# Tuning a minibinder against a Micromonospora kinase

The target is a kinase from Micromonospora, or possibly one domain of it.

Target sequence: MRAGVILYGPPVEDTITAALRELDHRFALFPRVKAGAGRTDGYRMVSHEHFDELREQGEIIWENRRYGSVYGVEKSLLLSLADRSVPVLHLGQPAAIGAVREATPSIRWVVVSLWCPRRIAAARIVARKTGDAGDRLTAWDETEPLPSADMEFDTAAAEPAAIARTIRAWLQEGGADSQQRI

Starting binder sequence: MSEDDFEDLLPIRDPPVRAVLRVFFEIPANFRVKLTVPGPDGTRYVYIFEFKNGRLLSKKFYEER

In silico complex, binder last:
């Protein structure tokens, strides 16, 4: 069965993805499709018209808007990446996880919740020096608590390398998608 | 993690949970994690572990629906 990792918890999901890729080359960032201005790193950039075409084709499993941009999870790209790697998908809404699970029942997802105290999140956001700290902290504040996950880490109390090794160990033992158990 | 700490965890039968605990034995680090595995009849088994400076600080187990 194909496997995937969902990381839920700004601002550290990029750090954990980097640690996973350093640990094991089978982990690969899934590039969400994006239309709009701003950061392009890690995204599959498309026009708004192309995004609309993907939506009309039924390719968009989940979409959200933020800061004048639209972001989406493209089904065919996700399934294709899962054939050759363990995709690492960053999500920020509990409903997105449900949508991804429903659309990709052939993938065994491990849902990882990453959290920290607000003061730590604020310090991490400011330390990145991207010039959008206020917007990012607002996005952090608006991130809903995840009601359940396979694994939950306090990222102030755990090192990224330890988190990455934990995720890999869980996957190697065939940790089950909780949806498959009812 | 000491051998005594690991032996206190040996009754845990869930293979993914045991695999996670071995990570700390192999690389002593600061580590706080909550793990959830499916149980019978739609219940879930929840494990909470905290390790600091190579020691098990706390462990908790409970069921939830």
């Amino acid at each position: 069965m194909r496997a995937g990792v969902i990381l839920y918890g700004p601002p550290v999901e990029d750090t954990i993805t980097a640690a996973l890729r350093e640990l094991d080359h089978r982990f690969a960032l899934f590039p969400r499709v994006k239309a709009g201005a701003g950061r392009t790193d890690g995204y599959r950039m498309v026009s708004h018209e192309h995004f609309d075409e993907l939506r009309e084709q039924g390719e968009i499993i989940w979409e959200n808007r933020r800061y004048g941009s639209v972001y989406g999870v493209e089904k065919s790209l996700l399934l294709s990446l899962a054939d050759r790697s363990v995709p690492v998908l960053h999500l920020g809404q509990p409903a997105a996880i449900g949508a991804v699970r429903e659309a990709t029942p052939s993938i065994r997802w491990v849902v990882v919740s990453l959290w920290c105290p607000r003061r730590i999140a604020a310090a991490r956001i400011v330390a990145r020096k991207t010039g959008d700290a206020g917007d990012r902290l607002t996005a952090w504040d608006e991130t809903e608590p995840l009601p359940s996950a396979d694994m939950e880490f306090d990222t102030a109390a755990a090192e990224p390398a330890a988190i990455a090794r934990t995720i890999r160990a869980w996957l190697q033992e065939g940790g089950a998608d909780s949806q498959q158990r009812i | 993690m000491s051998e005594d700490d690991f032996e206190d965890l040996l009754p845990i039968r869930d293979p993914p949970v045991r695999a996670v605990l071995r990570v700390f034995f192999e690389i002593p680090a600061n580590f706080r994690v909550k793990l959830t595995v499916p149980g019978p009849d739609g219940t879930r088994y929840v494990y909470i572990f905290e390790f600091k400076n190579g020691r098990l600080l706390s462990k908790k187990f409970y069921e939830e629906r």

Every structure and every effect on binding described here comes from computation, not from experiment.

## The binder's first strand and second helix

The first variant replaces P with F at position 15 and K with L at position 34. Binder P15 only grazes target E173, while K34 holds target E152 through a backbone hydrogen bond, packing and a salt bridge. The variant's affinity is estimated to be far lower than that of the starting design, which remains the working design. No reliable pose emerges. Leucine cannot form the salt bridge, but either replacement could be responsible.

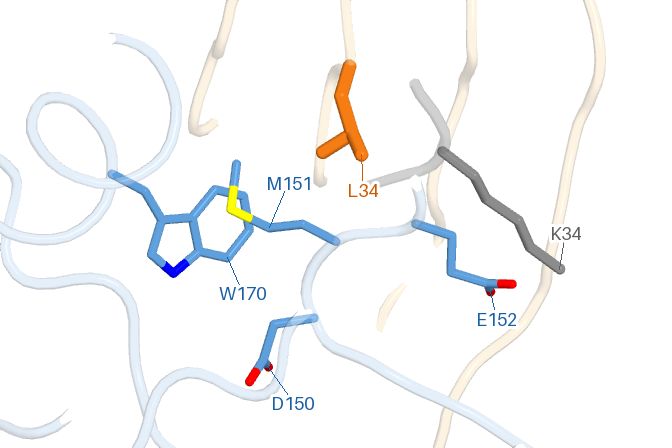
K to L at position 34, overlaid on the earlier pose near target E152, with the old side chain gray, the new one orange and target residues blue. These views use one predicted model apiece and draw its polar contacts as dashes; the text counts only contacts that most of the models share.

Next comes R to K at position 32, where the arginine forms a salt bridge with target D154. The change leaves predicted affinity about the same and is not kept. K32 only brushes target E152, F153 and D154, so that salt bridge seems dispensable.

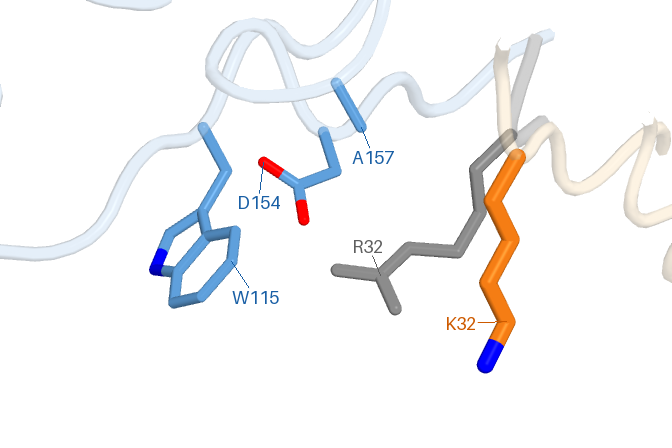
R to K at position 32, with target W115, D154 and A157.

One variant combines P to A at position 16, R to I at position 32 and L to N at position 35. P16 rests against target W170, E173 and G175, R32 pairs with target D154, and L35 packs on target M151 and W170. The modelled interface is much less stable, with no dependable pose. Polar asparagine may suit that hydrophobic patch poorly, though its effect is not isolated.

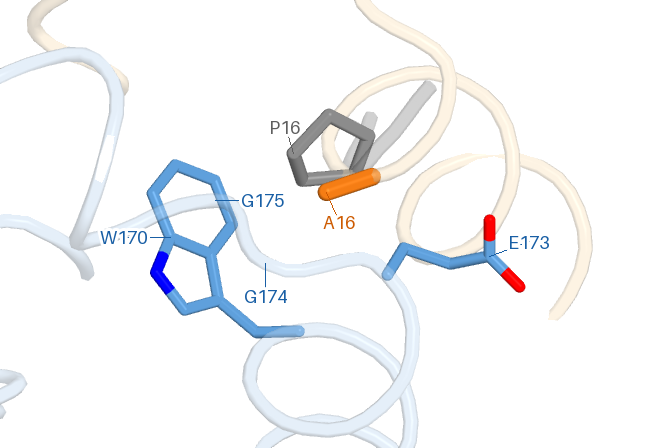
P to A at position 16, with target W170, E173, G174 and G175.

Now V to L at position 23, which lies against target R165, accompanies L to V at position 35, on target M151 and W170. The pair is predicted to make the binder less sticky. Both new residues keep those partners, and binder D14 and V17 gain contacts with target R181 and W170. The shorter valine may fill its space less well.

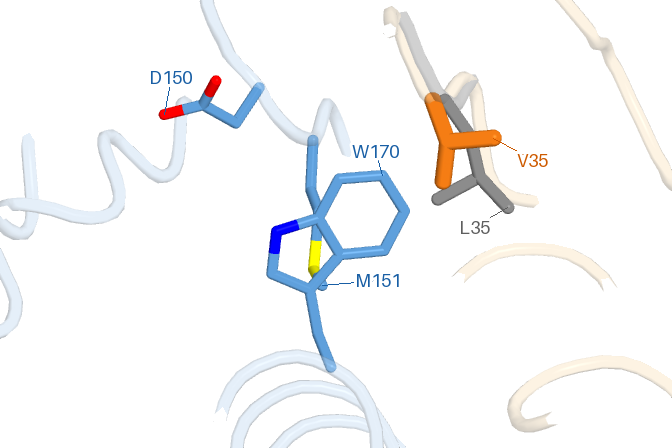
L to V at position 35, with target D150, M151 and W170.

V to L at position 23 is then paired with K to R at position 34, changing the residues on target R165 and E152. Estimated affinity is close to the working design's, and neither replacement is kept. L23 still meets R165, and R34 preserves all the lysine's interactions. Binder F24 gains target A162 while A19 loses target A169. Since L23 appears tolerated here, V35 is the likelier cause of the previous loss.

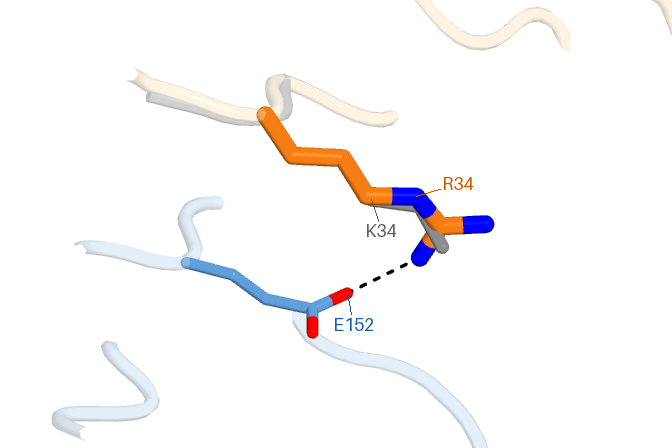
K to R at position 34, with target E152.

L to Y at position 35 alone changes the residue on target M151 and W170. Predicted affinity drops sharply, and no trustworthy pose is found. Tyrosine's rigid ring and hydroxyl probably fit badly where leucine's compact, greasy side chain sits.

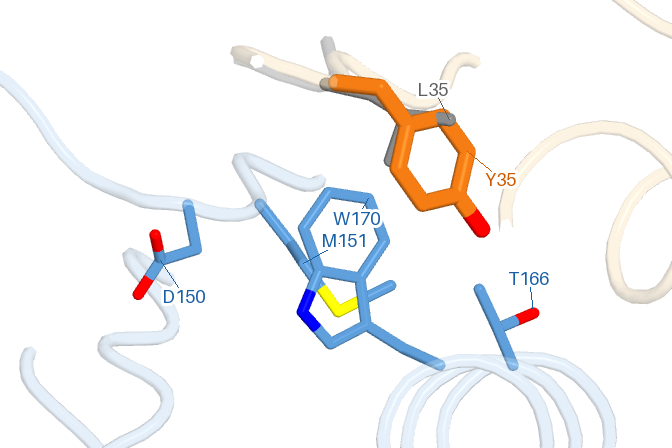
L to Y at position 35, overlaid on the earlier pose with target D150, M151, T166 and W170.

P to H at position 16 alters the helix residue touching target W170, E173 and G175. The computed interface is much more stable, and this becomes the working design. H16 keeps W170 and E173, binder R22 gains a salt bridge with E173, and R32 loses its bridge to target D154. A flat, polar ring plausibly suits a spot shared by a tryptophan and a glutamate.

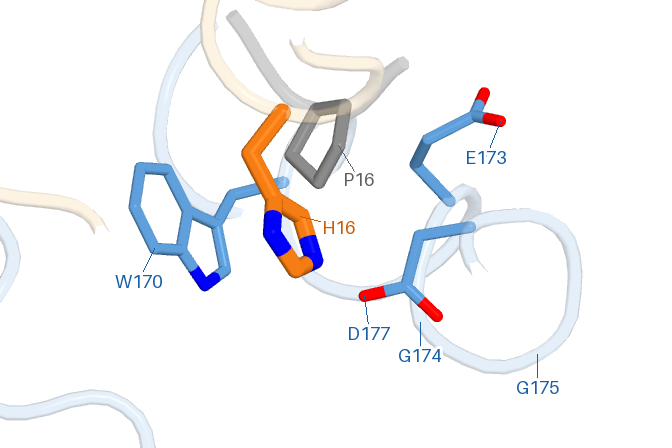
P to H at position 16, with target W170, E173, G174, G175 and D177.

## Around the binder's loop and helices

The next variant carries F to H at position 31, R to Q at position 32 and K to R at position 34. F31 now packs on target A158 and A162, R32 skims the stretch around target D154, and K34 makes a backbone bond with target E152. The binder is expected to be less sticky. H31 retains only A162, Q32 stays loosely engaged, and R34 adds packing on E152. Binder E26 gains a salt bridge with target R165, but R22 loses its own. Histidine may be too polar for the alanines, although the three effects cannot be separated.

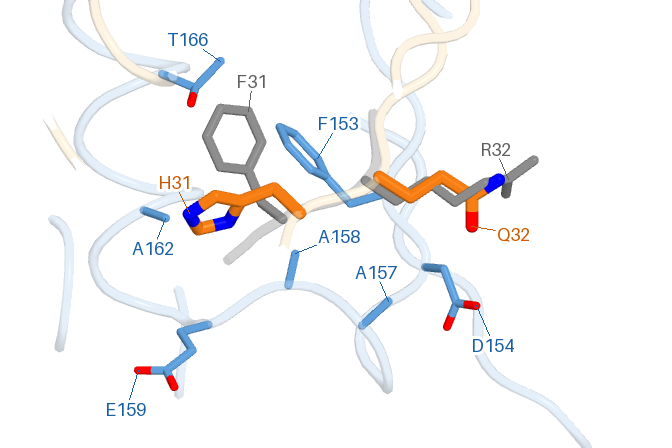
F to H at position 31 and R to Q at position 32, with target residues including D154, A158 and A162.

A to V at position 29 enlarges a loop residue that lightly touches target E159 and A162. Affinity is estimated to be lower than the working design's. V29 only grazes A162, and the bridge from binder R22 to target E173 disappears. The branched side chain may disturb the loop's shape.

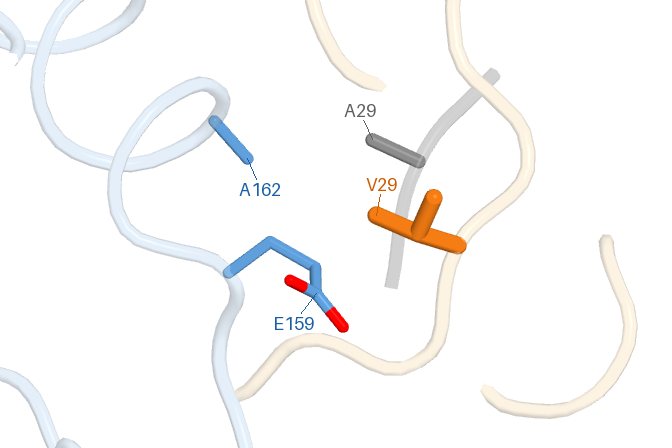
A to V at position 29, with target E159 and A162.

Another variant joins H to I at position 16, A to L at position 19 and R to Y at position 32. H16 contacts target W170 and E173, A19 contacts target A169 and E173, and R32 lies loosely near target D154. Together they greatly reduce predicted affinity. I16 loses E173, L19 adds W170, and Y32 packs on target D154 and A157, with a backbone bond to the latter. Binder R44 loses its hydrogen bond to target S148. Despite new contacts around the loop, the bulkier residues may seat the binder less well.

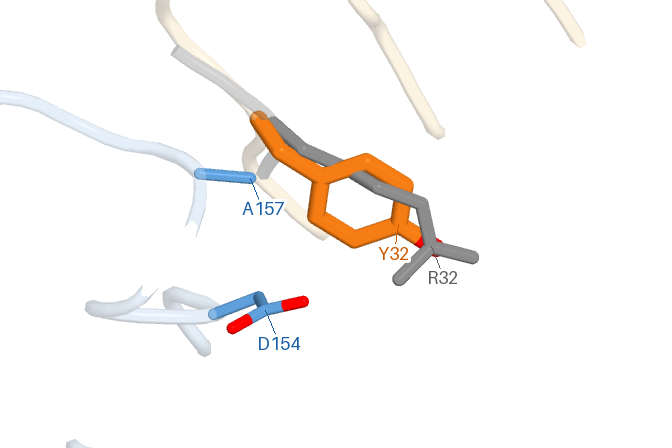
R to Y at position 32, with target D154 and A157.

F to L at position 6 changes a first-helix residue with no lasting target contact. The modelled interface is less stable. L6 makes no steady contact either, while binder F24 gains target T166 and R22 loses its salt bridge. These contacts offer no clear explanation.

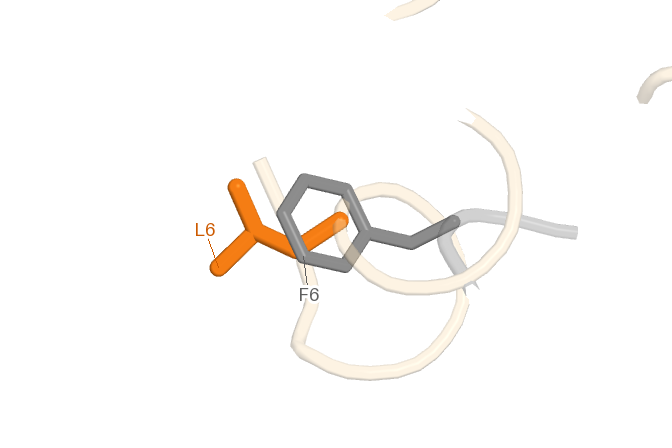
F to L at position 6, with the old binder overlaid on the new pose and no target residue near enough to draw.

I to D at position 27 comes with N to D at position 30. I27 packs on target R165, and N30 makes a backbone hydrogen bond with target E159. The binder is predicted to be stickier, and both replacements enter the working design. D27 keeps the packing and adds a salt bridge with R165, whereas D30 only brushes target A157 to E159. The new charge pair is the likeliest benefit, though it is not tested alone. Binder R22's bridge is lost here too, so its loss need not mean weaker predicted binding.

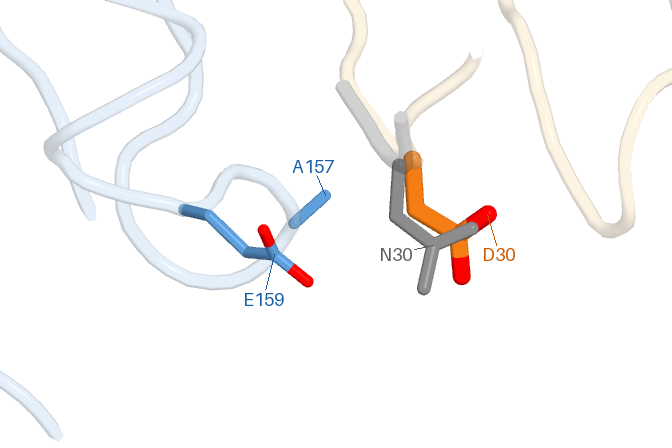
N to D at position 30, with target A157 and E159.

## Along the paired strands and neighbouring helices

This variant makes P to Y at position 15, A to E at position 29 and T to D at position 36. P15 now packs on target E173, and A29 grazes target E159, A162 and R165. T36 hydrogen-bonds to the backbone of target A149 and D150. Estimated affinity is far below the working design's. Y15 moves to target Q180, and E29 packs on A162 and pairs with R165, on which binder D27 no longer packs. D36 loses the A149 bond, and binder R44 lets go of target S148. Aspartate lacks threonine's hydroxyl and brings negative charge beside D150, which may contribute.

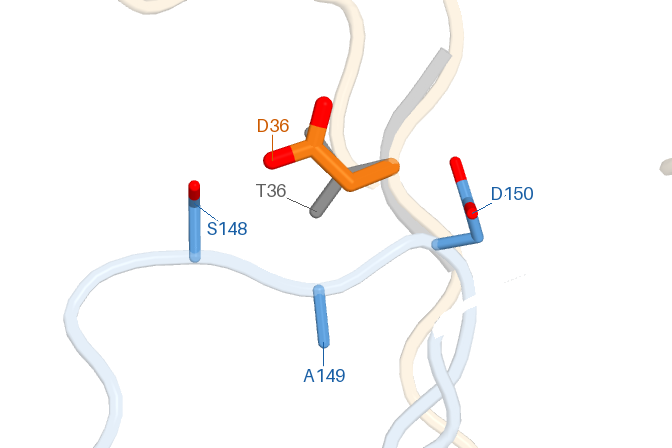
T to D at position 36, with target S148, A149 and D150.

Three strand residues change together: R to F at position 32, V to Q at position 33 and L to F at position 35. R32 has a backbone bond with target D154, V33 packs on target F153, and L35 sits on target M151 and W170. Predicted affinity falls steeply, and no convincing pose remains. A polar residue against F153 and another ring at position 35 are both plausible causes.

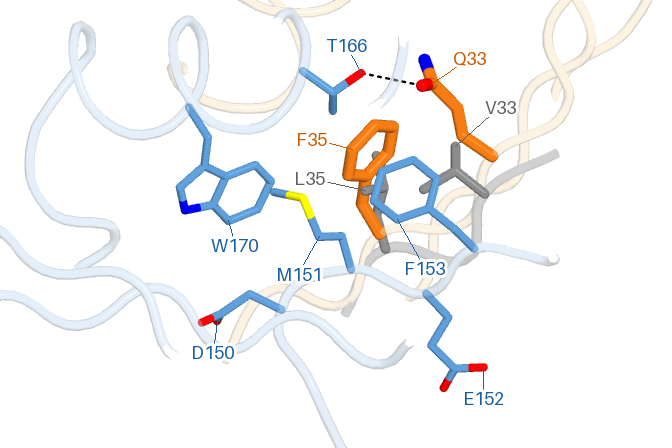
L to F at position 35 and V to Q at position 33, with target residues including M151, F153 and W170.

The next replacements are V to A at position 20, F to Y at position 31 and R to K at position 32. V20 packs on target T166, F31 on target A158, and R32 bonds to the backbone of target D154. The computed interface is more stable, and all three are carried forward. A20 barely reaches T166, which binder F24 now packs against. Y31 shifts to target A162, and K32 keeps the backbone bond while adding packing on D154. The smaller alanine may make room for F24, but no single replacement can be credited.

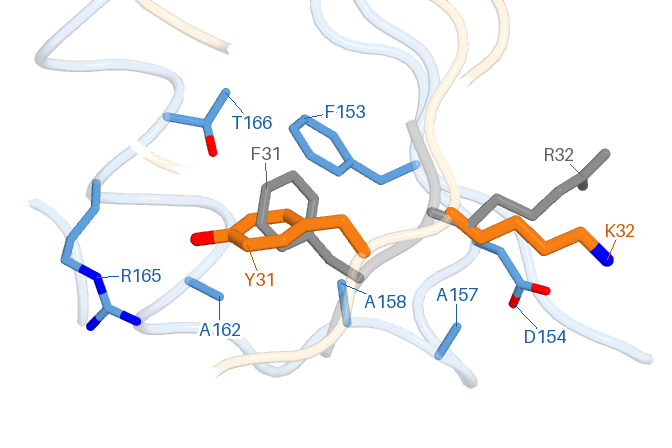
F to Y at position 31 and R to K at position 32, with target residues including D154, A158 and A162.

F to L at position 24 changes the residue now packed on target T166. The binder is predicted to be much less sticky. L24 hardly reaches T166, and although binder V23 takes up that contact, D27 and K32 lose their packing on target R165 and D154. The larger ring probably fills space that leucine cannot.

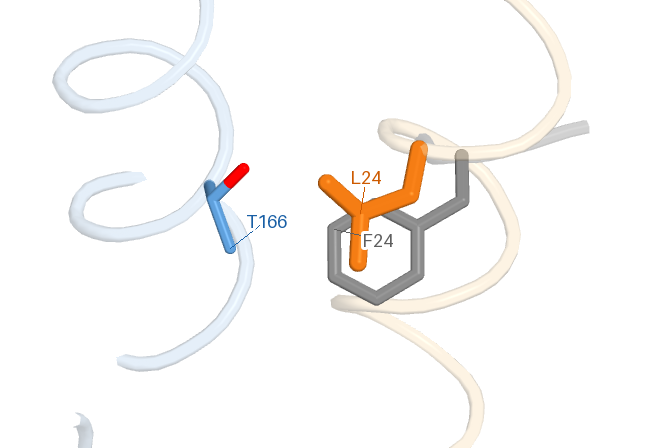
F to L at position 24, with target T166.

E to R at position 64 reverses the charge of a third-strand residue with no steady target contact. Estimated affinity stays close to the working design's, and the replacement is not kept. R64 forms a hydrogen bond with target S148, which apparently adds little at this edge of the interface.

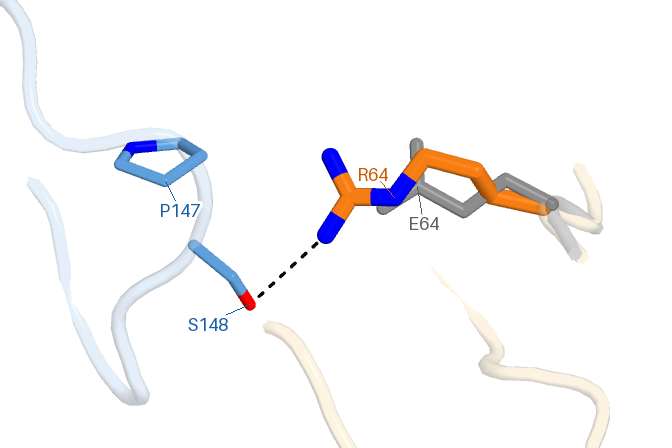
E to R at position 64, with target P147 and S148.

## The resulting interface

The best design carries H16, A20, D27, D30, Y31 and K32. Its interface is modelled with confidence, and its predicted binding is far stronger than the starting design's.

Final binder sequence: MSEDDFEDLLPIRDPHVRAALRVFFEDPADYKVKLTVPGPDGTRYVYIFEFKNGRLLSKKFYEER

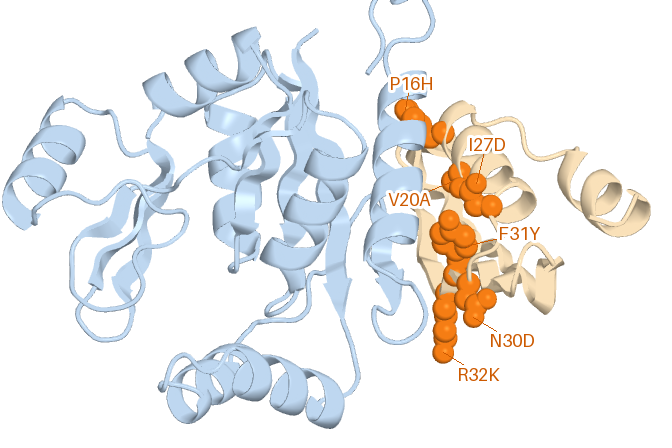
The whole final complex, with the target pale blue, the binder pale orange and side chains that differ from the start as orange spheres.

The predictions favor a binder strand that pairs through its backbone with target D150, E152 and D154, using T36, K34 and K32. Lysine or arginine appears acceptable at positions 32 and 34. Between them, V33 covers target F153 and L35 covers target M151 and W170, with V37 also on W170. Binder T36 and R44 add hydrogen bonds to target A149 and S148.

Against the target's helix, the models favor histidine at position 16 beside W170 and E173, the clearest single gain. They also favor phenylalanine at position 24 on T166, at least alongside A20. With less certainty, they support small side chains at positions 19 and 29, an acid at position 27 facing R165, and phenylalanine or tyrosine at position 31 near A162.

Above all, the predictions argue against replacing binder L35, since every variant with a smaller, polar or aromatic residue there fares worse. They also discourage trimming F24 or F6 to leucine, and suggest caution with polar residues at position 33 or an acid at position 36.